Designing an antibody against a UVR domain-containing protein

The binder covers a mostly helical surface of a UVR domain-containing protein from Pentapetalae. One stretch runs from the N-terminus through a series of acidic side chains, and another mixes polar, charged and hydrophobic ones. All structures and outcomes here are predicted by a model, and none has been measured.

Target sequence: MTRIRSIKEEIDGVNEDMEAAERAYDLSRAAELKYGTLMSLQRHLGEAEKNLSEYRKSGKYFLREEVTDLDIAEIVNK

Starting antibody Fv: VH: EVQLEQSGAELMKPGASVKISCKATGYNIKYGYTEWIKQRPGHSLEWIGEIFAHNDKKYYNEKVKGKVTFTADASSNTAYMQLSSLTSEDSAVYYCARDYDEGVYWGQGTTLTVSS VL: DIELTQSPATLSVTPGDSVSLSCRASQSVINELHWYQQKSHESPRLLIKYASTRISGIPSRFSGSGSGTDFTLSINSVETEDFGVYFCQQDDALPYTFGGGTKLDIK

The predicted pose of the binder on its target:
């Protein structure tokens, strides 16, 4: 789960700078972040989450670790 | 196309310091973890740690704590690893890597030889 | 630290043979287990991500299976370009770790 958490951190970093660029009316930079970097990271996260979802459907998971990872993911999405 | 270009081979004396560079093309290092890996001849790969340039967040493997310092320069799109107080145990190939999009991209490696 | 134990250490085969390489983790890494190939004097090359997802451009003779603590890389009909060292790697928990490797040699 550490790698999924790290990808979410990367996405958060892009969102912070994209929001800052929007506040500064640097719309060219905001667009570069949104349609370049953010899209690539979202695809990467989507792949990681799909593989985790497939693992969970197989029933091969530890309940406590899964709950902990989900709790951390919810906090990061704030 | 994503590429990581590392600085050239180094021949160093014990006690010196060295800084290895990893320049990225095709993505912005600011928004991703850069991984550093060591491989001594005939040995497996050893994860040294990582740096997230956006907020300067770093993780060092405890095995290299005090030996290694990571930095990054977003303006040159380059990550750095400095090794201090070199010994023969530091003789290895050092790689940078980035888990990006659908793959993991590796630098070509930097050979460090520490010899008296 | 999560220890990854690869076996066998060396595997000698003739081209055309099919082989299985084992990687065992000291604790569950879920499916956060990846396989690399390394040829002499080259950077590692990612073959399989998430235990079983083949990377684009990797020949279909490579496949991965397993989850939790027991993982297998299978090579169906080994070719001469497949000789080298194979590593498993986990990124479920820090520090990230690699297995000791399995050397695939020509018999």
């Amino acid at each position: 789960m550490t790698r999924i958490r790290s990808i979410k951190e990367e996405i958060d970093g892009v969102n912070e700078d994209m929001e800052a660029a929007e506040r500064a009316y640097d719309l060219s930079r905001a667009a570069e972040l949104k349609y370049g970097t953010l899209m690539s990271l979202q695809r990467h996260l989507g792949e990681a989450e799909k593989n985790l979802s497939e693992y969970r459907k197989s029933g091969k998971y530890f309940l406590r670790e899964e709950v902990t990872d989900l709790d951390i993911a919810e906090i990061v999405n704030k | 196309e994503v590429q990581l270009e590392q600085s050239g081979a180094e021949l160093m004396k014990p006690g010196a310091s060295v800084k290895i560079s990893c320049k990225a093309t095709g993505y912005n290092i600011k928004y991703g973890y850069t991984e550093w890996i060591k491989q001594r001849p005939g040995h497996s790969l050893e994860w040294i740690g990582e740096i997230f340039a956006h907020n300067d967040k770093k993780y060092y493997n405890e095995k290299v704590k005090g030996k290694v310092t990571f930095t990054a320069d977003a303006s040159s799109n380059t990550a750095y690893m400095q090794l201090s107080s070199l010994t023969s145990e530091d003789s290895a190939v050092y790689y940078c890597a980035r888990d990006y999009d659908e793959g993991v991209y590796w630098g070509q490696g930097t050979t460090l030889t520490v010899s008296s | 630290d999560i220890e990854l134990t690869q076996s066998p250490a060396t595997l000698s085969v003739t081209p055309g043979d099919s082989v299985s390489l084992s990687c065992r983790a000291s604790q569950s890494v879920i499916n956060e287990l990846h396989w690399y190939q390394q040829k002499s004097h080259e950077s590692p090359r990612l073959l399989i991500k998430y235990a079983s997802t083949r990377i684009s451009g990797i020949p279909s003779r490579f496949s991965g299976s397993g989850s939790g603590t027991d993982f297998t890389l299978s090579i169906n009909s080994v070719e001469t370009e497949d000789f080298g060292v194979y590593f498993c790697q986990q990124d479920d928990a820090l520090p990230y770790t690699f297995g000791g490797g399995t050397k695939l040699d020509i018999k």

Residues are numbered sequentially along each chain, rather than by an antibody scheme. Each step changes the parent, the best design so far, and is judged against it.

Step 1. Problem: What does heavy-chain Tyr33Ala, in CDR-H1, do to the starting design? Solution: It is predicted to impair binding severely. The tyrosine packs on target Ser6 and Glu10 and forms hydrogen bonds with Glu9 and Glu10. Alanine has neither the ring nor the hydroxyl, and the model finds no reliable pose, suggesting that this site anchors the interface. The parent stays.

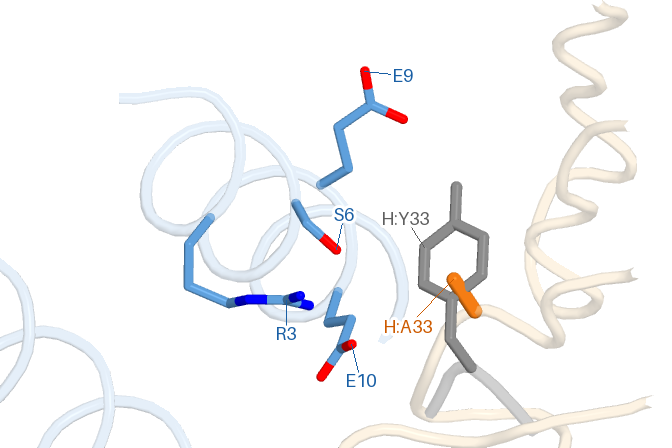
Heavy-chain Tyr33Ala near target Arg3, Ser6, Glu9 and Glu10, with the old side chain gray, the new one orange and target residues blue. The close-ups each come from a single predicted structure, whose polar contacts are dashed; only those that persist from model to model count as bonds in the text.

Step 2. Problem: How does heavy-chain Phe52Trp in CDR-H2 fare alongside light-chain Ser28Gly in CDR-L1? Solution: The pair is predicted to impair binding greatly and is dropped. Tryptophan keeps the packing on target Glu9 and Glu10 and adds Gly13, while glycine gives up a faint touch on Tyr55. Elsewhere, heavy-chain His54 leaves target Glu16 and CDR-H3 loses contacts. The larger ring may displace neighbouring loops, but neither change is tested alone.

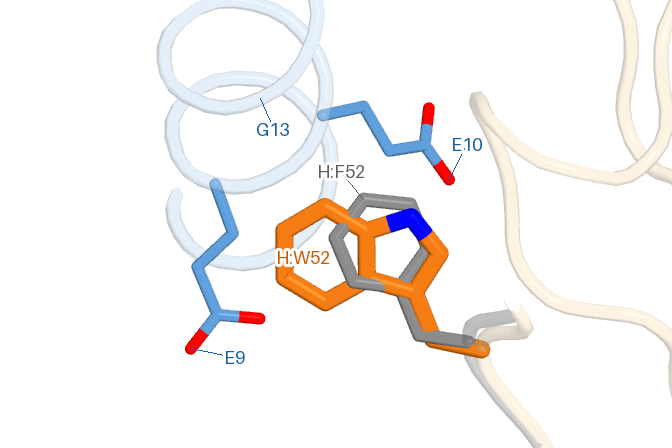
Heavy-chain Phe52Trp with target Glu9, Glu10 and Gly13.

Step 3. Problem: What follows from placing opposite charges in CDR-L1 with light-chain Ile30Arg/Asn31Asp? Solution: The prediction is greatly impaired binding, so the parent stands. Arginine trades packing on target Met1 for Tyr61 and a salt bridge with Glu65. Aspartate loses the hydrogen bond to the backbone of target Asn51, and both residues still touch Tyr55. Heavy-chain Asp99 also loses some contact with target Arg3. The new salt bridge apparently cannot offset these losses.

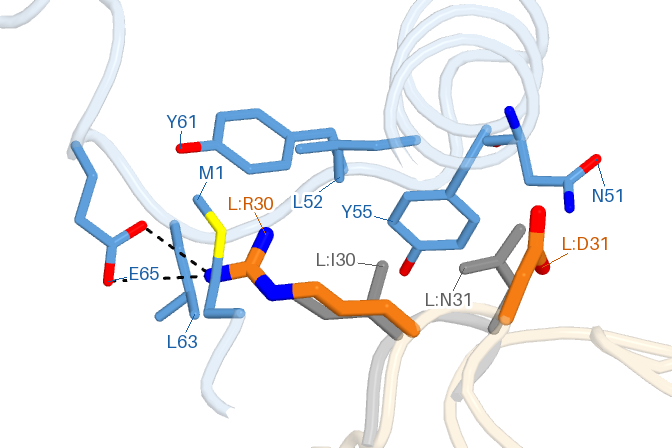
Light-chain Ile30Arg/Asn31Asp with target Met1, Asn51, Tyr55, Tyr61 and Glu65.

Step 4. Problem: What is the effect of heavy-chain Tyr31Asn in CDR-H1? Solution: Predicted binding is badly impaired, and the change is discarded. The tyrosine lies against target Gly13, Val14, Asp17, Leu33 and Thr37, with hydrogen bonds to Asp17 and Arg29. Asparagine is polar too, but probably too small to span this patch, and no trustworthy pose emerges.

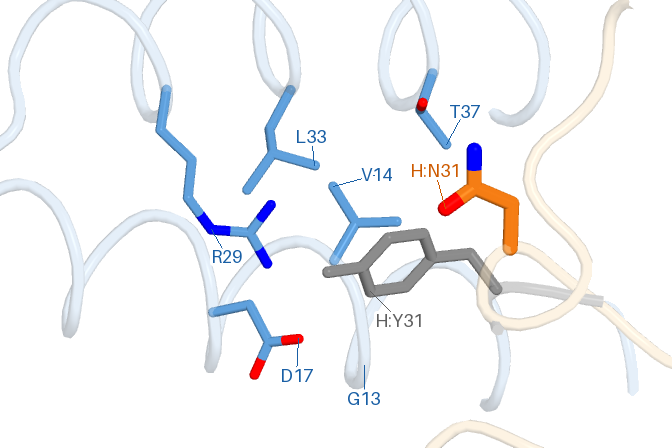
Heavy-chain Tyr31Asn, laid onto the parent's pose, with target Gly13, Val14, Asp17, Arg29, Leu33 and Thr37.

Step 5. Problem: What happens with heavy-chain Tyr33His in CDR-H1? Solution: This change is predicted to improve binding, and the variant becomes the parent. Histidine keeps the tyrosine's contacts with target Ser6, Glu9 and Glu10 and adds a hydrogen bond to Glu10. A compact ring with nitrogens that can donate hydrogen bonds seems well suited to these carboxylates. Heavy-chain Arg98 also no longer sits close to the like charge of target Arg3.

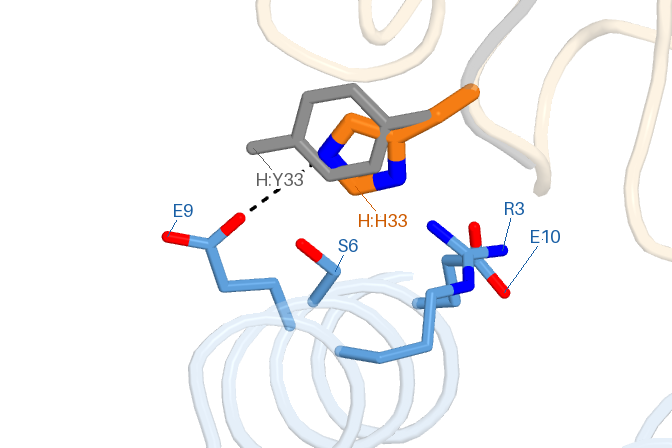
Heavy-chain Tyr33His with target Arg3, Ser6, Glu9 and Glu10.

Step 6. Problem: How do two leucines fare, heavy-chain Phe52Leu in CDR-H2 and light-chain Ile30Leu in CDR-L1? Solution: Binding is predicted to stay about the same, and the parent is retained. Heavy-chain Leu52 packs on target Glu9 and Glu10 as phenylalanine does, and light-chain Leu30 takes over the contact with Tyr55. Heavy-chain Asn55 gains a hydrogen bond to target Glu9, without evident benefit. Neither site seems to require its particular hydrophobic shape.

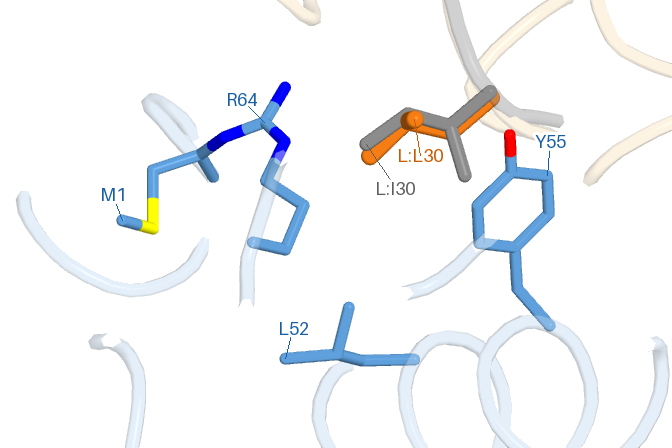
Light-chain Ile30Leu with target Met1, Leu52, Tyr55 and Arg64.

Step 7. Problem: What comes of heavy-chain His33Pro in CDR-H1 with light-chain Leu94Thr in CDR-L3? Solution: Together they are predicted to impair binding sharply and are not kept. The model cannot place this variant with confidence. Proline lacks both the side-chain and backbone donors that histidine can offer target Glu9 and Glu10, and threonine replaces a leucine resting on Thr2. Step 1 makes proline the likelier cause, though it is not isolated.

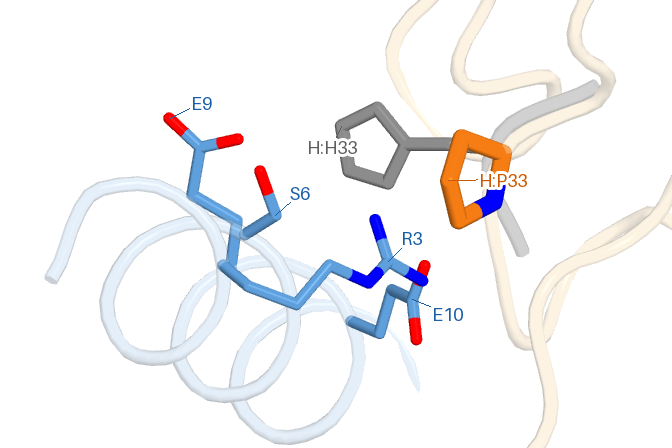
Heavy-chain His33Pro, laid onto the parent's pose, with target Arg3, Ser6, Glu9 and Glu10.

Step 8. Problem: What if two acids are replaced, through heavy-chain Glu102Arg in CDR-H3 and light-chain Asp91Met in CDR-L3? Solution: Predicted binding hardly moves, so the parent remains. The original residues only graze the target, glutamate at Glu47 and aspartate at Thr2 and Arg3. Methionine now packs on target Arg3, but the new arginine approaches target Arg43 and heavy-chain Arg98 again nears Arg3. Added packing and repulsion may cancel, or both may be minor.

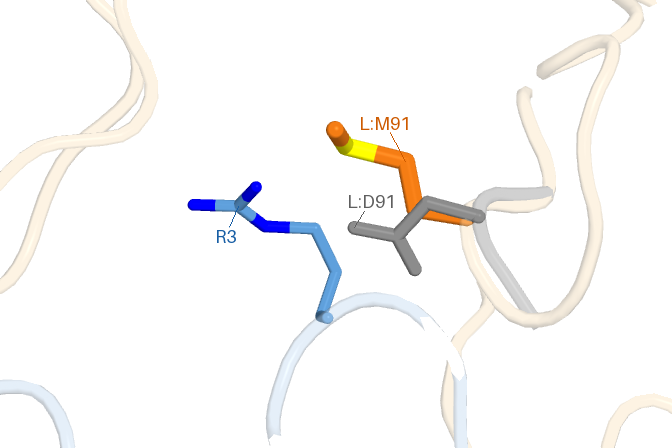
Light-chain Asp91Met with target Arg3.

Step 9. Problem: How does the design respond to heavy-chain Asp101Glu in CDR-H3 with light-chain Ala93Asp in CDR-L3? Solution: The model predicts essentially unchanged binding, and neither change is adopted. The longer glutamate preserves the salt bridge with target Arg43 and adds hydrogen bonds to Ser40 and His44. However, heavy-chain Tyr100 leaves target Ser40 and light-chain Lys49 loses its salt bridge with Glu47, so the trade looks even. Light-chain residue 93 only brushes target Thr2 either way.

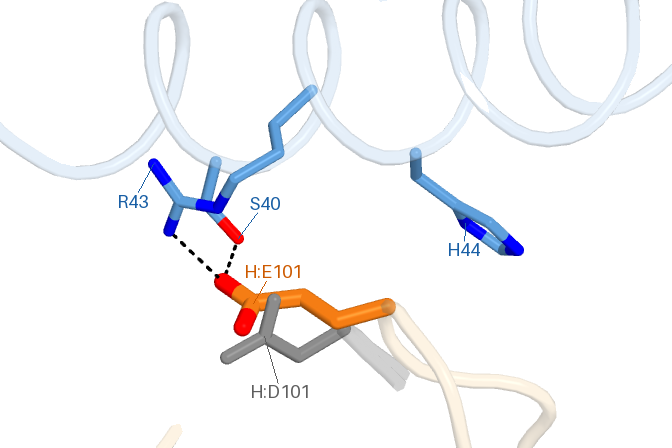
Heavy-chain Asp101Glu with target Ser40, Arg43 and His44.

Step 10. Problem: What results from heavy-chain Gly32Asp in CDR-H1 with light-chain Asp91Pro in CDR-L3? Solution: The combination is predicted to impair binding greatly and is set aside. Glycine scarcely meets target Glu10, whereas aspartate hydrogen bonds to Ser40 and His44 in a shifted pose. Heavy-chain Tyr31 leaves target Gly13 and Val14, and heavy-chain Lys30 swaps Asp17 for Glu32. Proline makes little contact. An acid near target Glu10 may drive the shift, but proline could also reshape its loop.

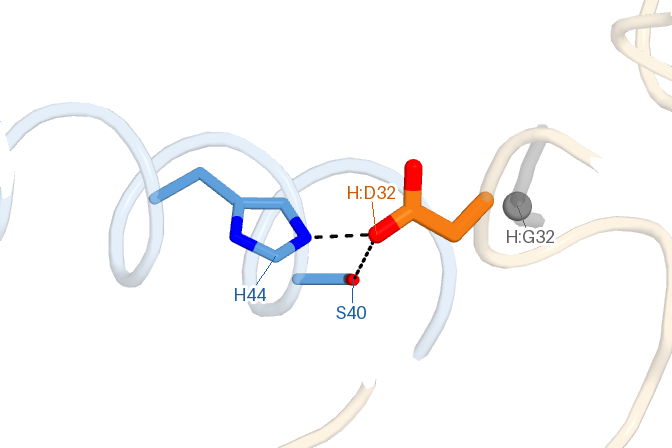
Heavy-chain Gly32Asp with target Ser40 and His44, the parent laid onto the new pose.

Step 11. Problem: How does heavy-chain Tyr31Asn behave now that histidine occupies heavy-chain position 33? Solution: Again it is predicted to impair binding severely, and tyrosine stays. This time there is a pose, though a displaced one. Asparagine packs on target Val14 and hydrogen bonds to Asp17, but misses Gly13, Arg29, Leu33 and Thr37. Keeping the bond to Asp17 seems a poor substitute for the ring's broad coverage.

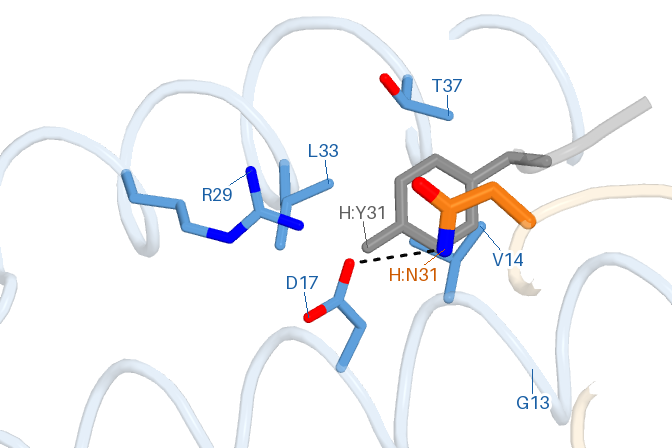
Heavy-chain Tyr31Asn with target Gly13, Val14, Asp17, Arg29, Leu33 and Thr37.

Step 12. Problem: What does a positive charge do in CDR-L3, introduced by light-chain Leu94Lys? Solution: It leaves predicted binding much as it is, and the parent is kept. Lysine packs on target Thr2 just as leucine does, probably through the hydrocarbon part of its side chain. Its charge finds no partner on the target.

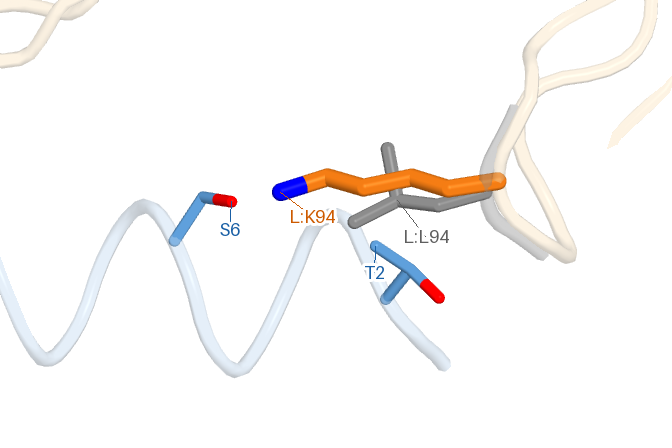
Light-chain Leu94Lys with target Thr2 and Ser6.

Step 13. Problem: What happens when light-chain Asn31Leu/Glu32Phe makes CDR-L1 more hydrophobic? Solution: No real difference in binding is predicted, so the pair is not carried forward. Leucine replaces a hydrogen bond to target Asn51 with packing and keeps Tyr55. Phenylalanine packs on target Met1 and Ile4, where glutamate makes only glancing contact with Met1 and Asn51. Light-chain Asp91 gains a backbone hydrogen bond with target Arg3, while light-chain Lys49 loses Glu47. The gains and losses appear to balance.

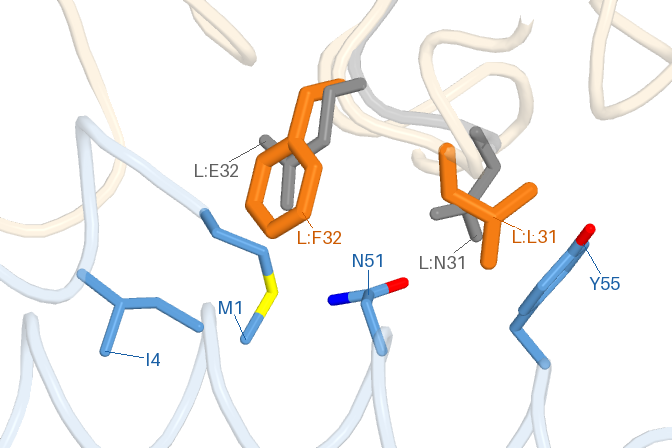
Light-chain Asn31Leu/Glu32Phe with target Met1, Ile4, Asn51 and Tyr55.

Step 14. Problem: How does heavy-chain His33Asp in CDR-H1 fare with light-chain Tyr96Leu in CDR-L3? Solution: Binding is predicted to be greatly impaired, and both changes are dropped. No dependable pose is found. Aspartate would bring a negative charge to target Glu9 and Glu10, where histidine forms hydrogen bonds, and leucine removes a ring that packs on Thr2. Repulsion is a plausible cause, but the two effects cannot be separated.

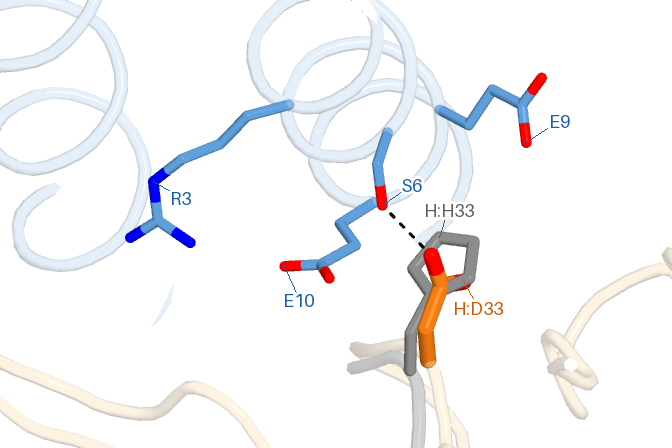
Heavy-chain His33Asp with target Arg3, Ser6, Glu9 and Glu10.

Step 15. Problem: What is the result of heavy-chain Gly32His in CDR-H1 with light-chain Ile30Lys in CDR-L1? Solution: The pair is predicted to improve binding, giving a new parent. Histidine packs on target Leu41, which glycine does not reach, and lysine adds Met1 to the contact with Tyr55. Heavy-chain Asp101 now packs on target Arg43 and His44, although heavy-chain Tyr100 leaves Ser40. This step alone cannot say which change matters.

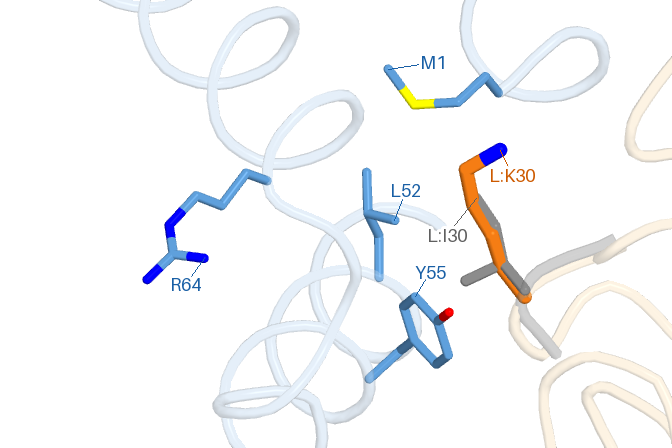
Light-chain Ile30Lys with target Met1, Leu52, Tyr55 and Arg64.

Step 16. Problem: What do heavy-chain Tyr31Met in CDR-H1 and light-chain Tyr96Phe in CDR-L3 do together? Solution: They are predicted to impair binding heavily, so the parent holds. The pose shifts, taking methionine to target Gly36, Thr37 and Ser40, away from the tyrosine's partners Asp17 and Arg29. Phenylalanine keeps target Arg3 but loses Thr2. Heavy-chain Lys30 and His32 also lose target Asp17 and Leu41, respectively. Steps 4 and 11 point toward the missing heavy-chain tyrosine, although both changes could contribute.

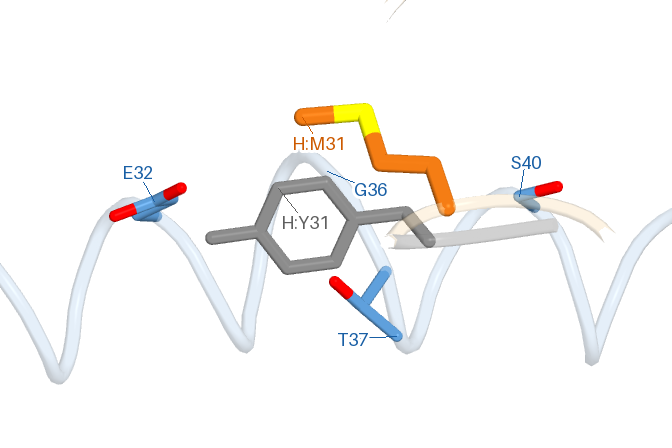
Heavy-chain Tyr31Met with target Glu32, Gly36, Thr37 and Ser40, the parent laid onto the new pose.

Step 17. Problem: What happens when light-chain Lys30Ile restores the original CDR-L1 residue? Solution: Predicted binding is about level, and lysine stays. Isoleucine keeps target Tyr55 and loses Met1, while heavy-chain Tyr100 and light-chain Ser67 gain hydrogen bonds to target His44 and Lys60, respectively. Since undoing the lysine makes little difference, heavy-chain His32 probably accounts for the gain in step 15.

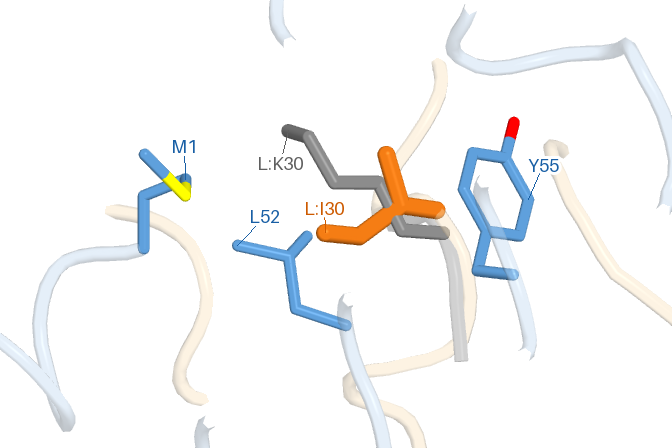
Light-chain Lys30Ile with target Met1, Leu52 and Tyr55.

The best design is the one from step 15, carrying heavy-chain Gly32His/Tyr33His and light-chain Ile30Lys. Its interface is modelled with confidence, and it is predicted to bind far better than the start.

Final sequence: VH: EVQLEQSGAELMKPGASVKISCKATGYNIKYHHTEWIKQRPGHSLEWIGEIFAHNDKKYYNEKVKGKVTFTADASSNTAYMQLSSLTSEDSAVYYCARDYDEGVYWGQGTTLTVSS VL: DIELTQSPATLSVTPGDSVSLSCRASQSVKNELHWYQQKSHESPRLLIKYASTRISGIPSRFSGSGSGTDFTLSINSVETEDFGVYFCQQDDALPYTFGGGTKLDIK

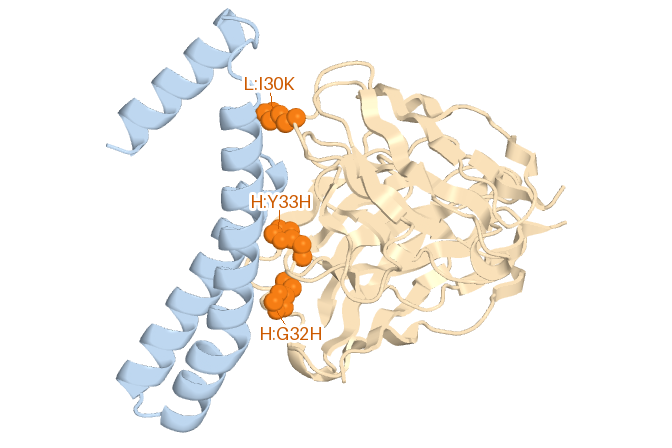
The final complex, with the target pale blue, the binder pale orange and side chains that differ from the start as orange spheres.

What does this target want? The predictions favor an interface built around CDR-H1. Heavy-chain position 31 wants tyrosine, which covers the patch around target Val14 and Leu33 while hydrogen bonding to Asp17 and Arg29. Position 33 wants a ring that can donate hydrogen bonds to target Glu9 and Glu10, with histidine ahead of tyrosine. At position 32, histidine against target Leu41 appears better than glycine.

Around this core, the favored design pairs opposite charges: heavy-chain Lys30, Lys57, Asp99 and Asp101 meet target Asp17, Glu9, Arg3 and Arg43, respectively. Most of these pairs are not tested directly. The light chain looks more tolerant, accepting isoleucine, leucine or lysine at position 30 against target Tyr55, and leucine or lysine at position 94 against Thr2.

The predictions argue against removing the ring at heavy-chain position 31 or 33. On the weaker evidence of paired changes, they also disfavor acids at heavy-chain 32 or 33, tryptophan at heavy-chain 52, and light-chain Ile30Arg/Asn31Asp. New contacts do not appear to pay when they pull CDR-H1 out of place.